The surface this nanobody covered on its target, an HTH hxlR-type domain-containing protein, had two parts. One was a helical face where charged side chains surrounded a tyrosine and an alanine. The other was a pair of strands joined by a loop rich in proline and valine.

Target sequence: MSVNCKSSYNCPVEATIDLIGGKYKSVILWHLMGKTLRYSELHKLVPKATDKMLAQQLRELENDGLINRKVYPVVPPKTEYSLTDFGNTLAPILDAMCDWGTVYLDEVNILPTCCKSQK

Starting nanobody: QVQLVESGGGSVQAGGSLRLSCAASGNDVGELYIGWFRQGPGKEREGVASIDLANGITYYTDSVKGRFTISQDNAKNTIYLQMNSLKPEDTAMYFCAGWPPEADLDPSSDDAAYWGRGTQVTVSS

All structures and binding outcomes here were predicted by computer, and none was measured. Residues are numbered sequentially along each chain, without an antibody numbering scheme.

In the starting model, the nanobody's CDR3 loop reached across the helices and strands, while its Y33, F37, Y59, W99, L105 and P107 met the prolines of the target's loop. Each design was made from the best one so far, called the parent, and compared with it.

The first mutation, L105W in CDR3, was expected to hurt. The leucine had rested against the target's P76, and with tryptophan the complex could not be modelled with confidence. Other binder side chains already surrounded that proline, so there may have been too little room for a double ring.

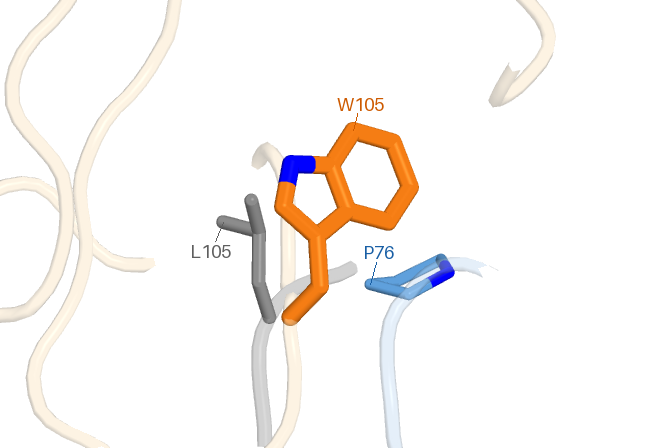
L105W beside target P76, with the old side chain in gray, the new one in orange and the target in blue. The close-ups each come from a single predicted structure, whose polar contacts are dashed; the text counts only contacts that most of the models share.

D104E, also in CDR3, was expected to make little difference. The aspartate had formed a salt bridge with target R38, touched Y39 and K78, and hydrogen-bonded to the backbone and side chain of T79. Glutamate, one carbon longer, held on to R38 and Y39 but lost K78 and moved its hydrogen bonds to target S40. It looked like an even trade, and aspartate stayed.

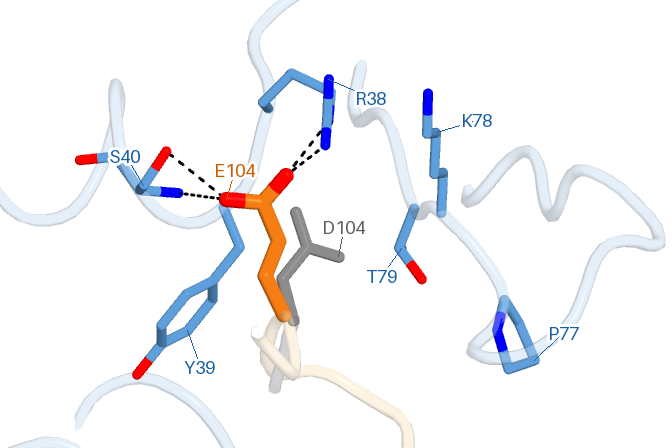
D104E with target R38, Y39, S40, K78 and T79.

In CDR2, Y59K was expected to hurt badly. The tyrosine had lain against target P73 and P77, and the lysine design had no reliable placement. Aromatic rings stack well on proline, so a flexible, charged chain was probably a poor substitute.

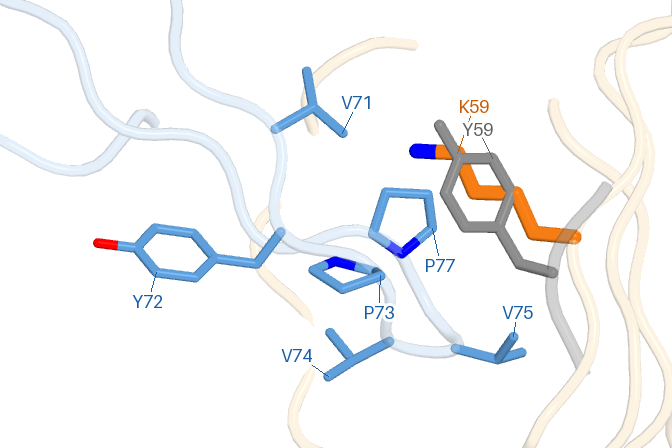
Y59K by the target's loop, including P73 and P77.

Pairing S50M in CDR2 with W99I in CDR3 was expected to hurt. The serine had only grazed target V75 and P77, while the tryptophan had pressed on P76. No trustworthy pose emerged. Methionine may have crowded the loop, or isoleucine may have covered too little of it, but the two effects could not be separated.

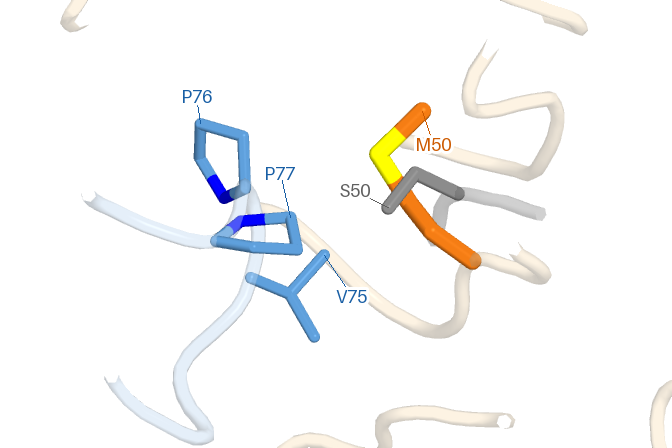
S50M near target V75, P76 and P77.

The CDR3 mutation P100L was expected to help, and this design became the parent. Like the proline, leucine sat against A55 on the target's helical face. Elsewhere, binder Y59 gained contact with target V71, and binder D104 lost its contact with target K78. Leucine may have covered the small alanine better, or removing proline may have let CDR3 settle differently.

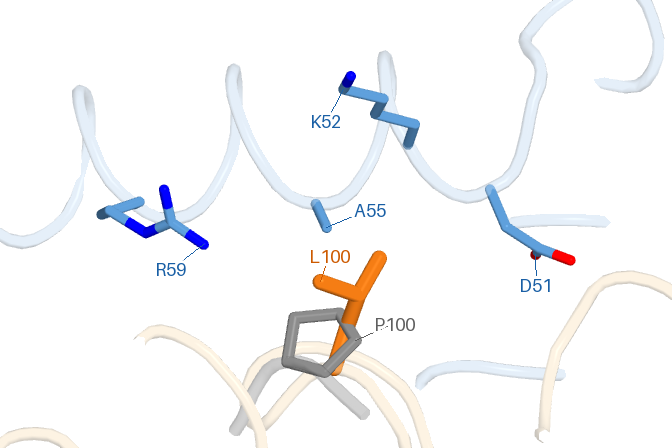
P100L facing target D51, K52, A55 and R59.

Together, V29I in CDR1 and A112N in CDR3 were expected to help, and both were carried forward. Position 29 had no consistent target contact before or after. Alanine 112 only brushed target D51 in the parent, whereas asparagine settled against it, bringing an amide suited to an acidic neighbor. That offered a plausible explanation, though neither mutation was tested alone.

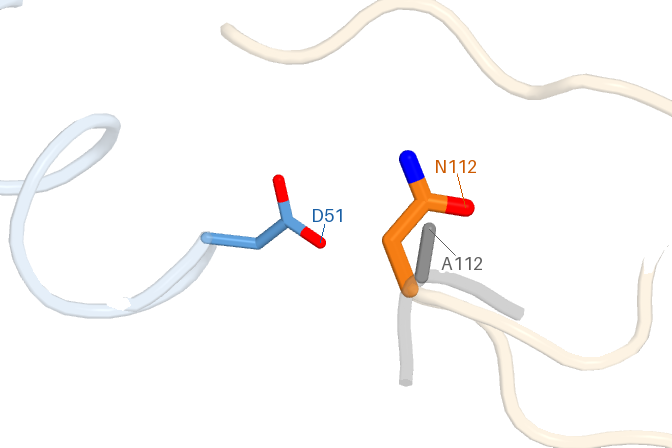
A112N next to target D51.

E102I, in CDR3, was expected to hurt severely. The glutamate had lain against target A55 and R59, with a salt bridge to R59 and a hydrogen bond from its backbone to Y81. Isoleucine touched target Y39 and A55 but made neither polar link. Binder E31 also lost its bridge to R59, L100 left A55, and D104 exchanged its bond to the T79 backbone for bonds to target S40. The acid seemed to help hold the wider interface in place.

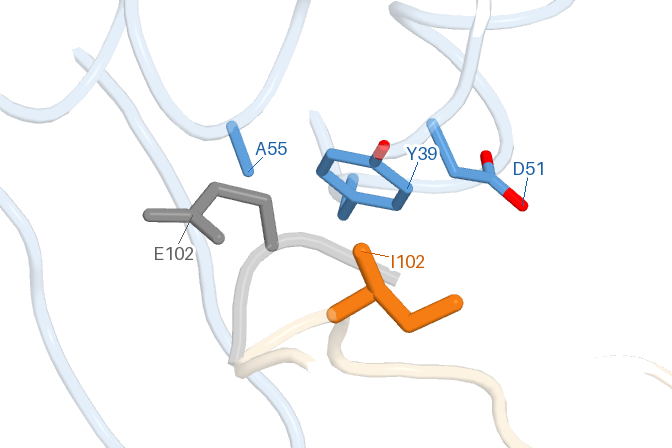
E102I with target Y39, D51 and A55, the old binder laid onto the new pose.

D104F was expected to do serious harm, and it left no convincing model of the complex. Phenylalanine could supply neither the charge that had paired with target R38 nor side-chain hydrogen bonds to T79, and its bulk may have fitted this polar spot poorly.

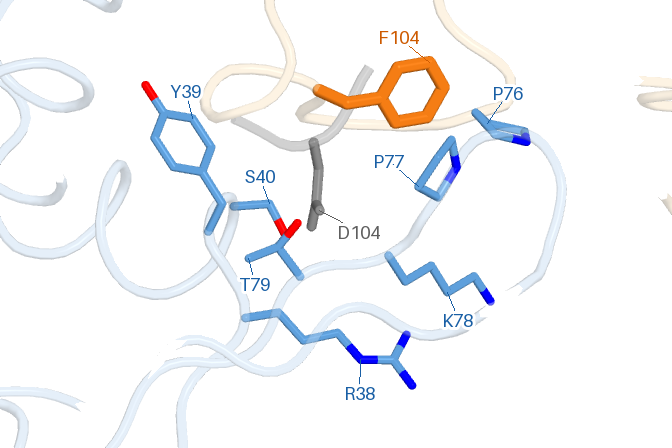
D104F among target R38, Y39, S40 and T79.

A design combining Y33N in CDR1 with D104G was expected to hurt. The tyrosine had leaned on target P77, which asparagine scarcely reached. Glycine gave up the aspartate's contacts with target R38, Y39 and T79 and merely skimmed P77. A new backbone hydrogen bond from binder E102 to target T79 apparently fell short of compensating, though either mutation could have caused the decline.

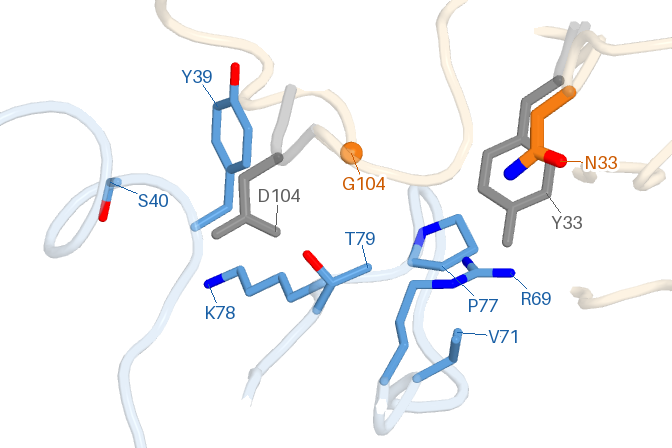
D104G and Y33N with target Y39, P77 and T79.

Shortening an acid by one carbon, E102D was expected to hurt a great deal. Aspartate lay against target Y39 and T79, abandoning the glutamate's contacts with A55, R59 and Y81. Binder E31 and L100 again lost their partners, and the backbone of binder P101 lost its hydrogen bond to target R69. With the charge unchanged, the likely missing ingredient was glutamate's reach.

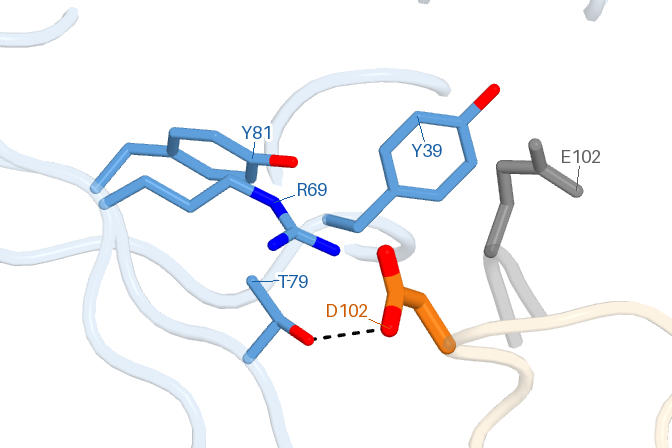
E102D with target Y39, R69, T79 and Y81, the old binder laid onto the new pose.

Y59W was expected to be neutral. Tryptophan covered target P73 and P77 as tyrosine had, so the parent was retained. Alongside the lysine result, this suggested that the position called for an aromatic face, with no reward for a larger one.

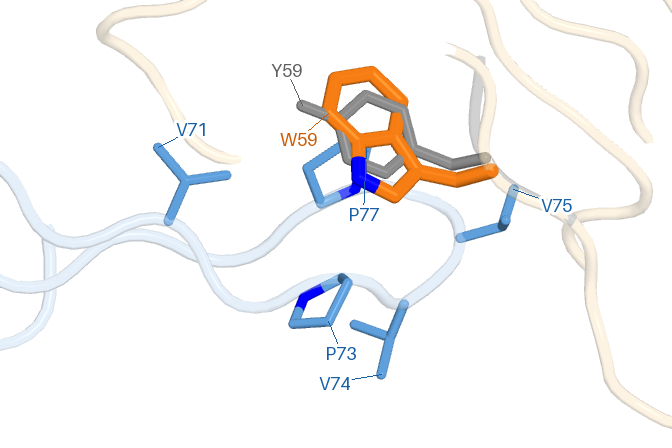
Y59W alongside target V71, P73 and P77.

A103I, in CDR3, was expected to help and joined the parent. Both side chains contacted target Y39, and no new partner appeared. The larger, branched isoleucine presumably buried more of the tyrosine ring.

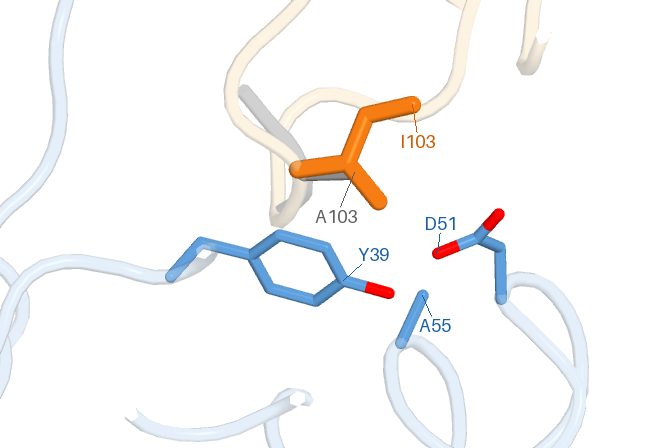
A103I with target Y39, D51 and A55.

Little change was expected from L53V in CDR2, and it was not kept. Neither leucine nor valine made lasting contact with the target.

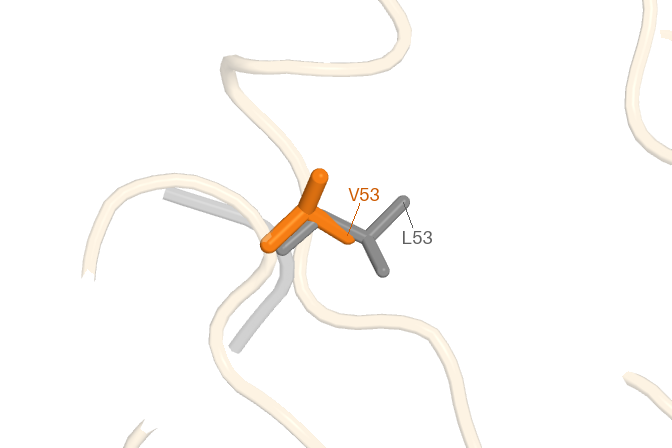
L53V, with no target residue close enough to draw.

E31D in CDR1 plus S108N in CDR3 was expected neither to help nor to hurt, leaving the parent in place. Position 108 had no steady target partner in either form. At position 31, the shorter acid preserved the salt bridge to target R59, unlike the same swap at 102.

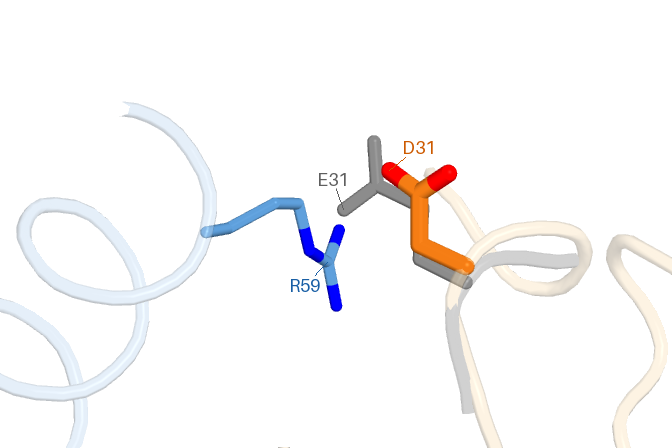
E31D beside target R59.

L100A with I103Y was expected to hurt sharply. Alanine lost the leucine's contact with target A55 and only glanced off R59. Tyrosine kept target Y39 and spread onto D51 and A55, while binder P101 lost its backbone bond to target R69. The ring may have displaced CDR3, but its effect could not be separated from the loss of leucine.

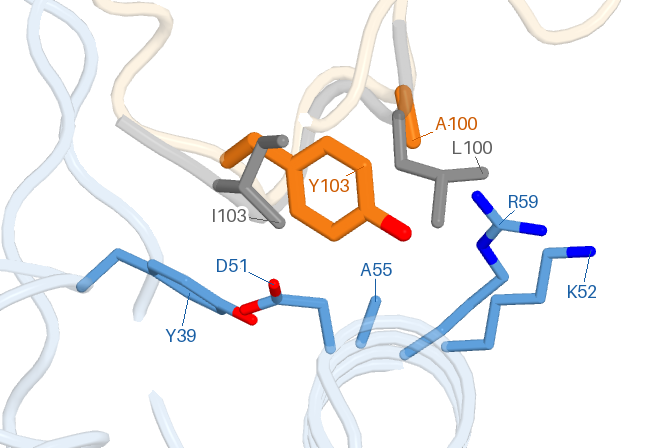
I103Y and L100A with target Y39, D51, A55 and R59.

The best design overall carried V29I, P100L, A103I and A112N. It was predicted to bind far better than the starting nanobody, with a confidently modelled interface in which binder N112 also hydrogen-bonded to target D51.

Final nanobody: QVQLVESGGGSVQAGGSLRLSCAASGNDIGELYIGWFRQGPGKEREGVASIDLANGITYYTDSVKGRFTISQDNAKNTIYLQMNSLKPEDTAMYFCAGWLPEIDLDPSSDDNAYWGRGTQVTVSS

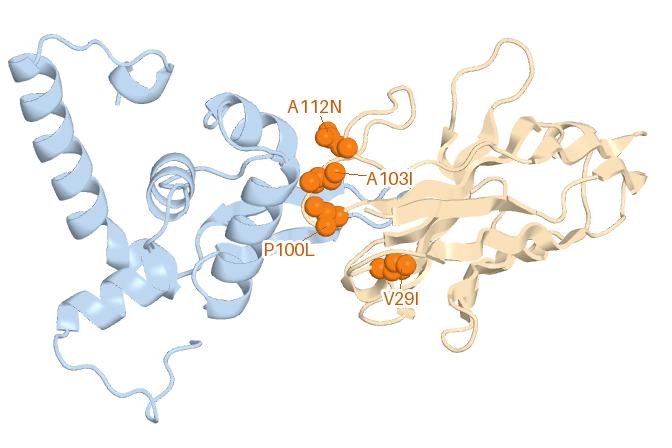
The final complex, with the target in pale blue, the binder in pale orange and the side chains that differ from the start as orange spheres.

Against this target, the predictions favored acids in CDR3 facing the arginines: glutamate specifically at binder position 102 for target R59, and either aspartate or glutamate at 104 for target R38. Either acid also served at binder position 31. Beside the CDR3 acids, they favored medium-sized aliphatic side chains, with leucine at 100 over target A55 and isoleucine at 103 against target Y39. Asparagine at 112 may have added a useful polar contact with target D51.

On the target's proline-rich loop, the models favored tyrosine or tryptophan at binder position 59 and leucine at 105. Binder Y33 and W99 also looked worth keeping, though each was changed only as part of a pair. The changes to avoid, by these predictions, were shortening or removing the acid at 102, removing the acid at 104, placing lysine at 59 or tryptophan at 105, and combining alanine at 100 with tyrosine at 103.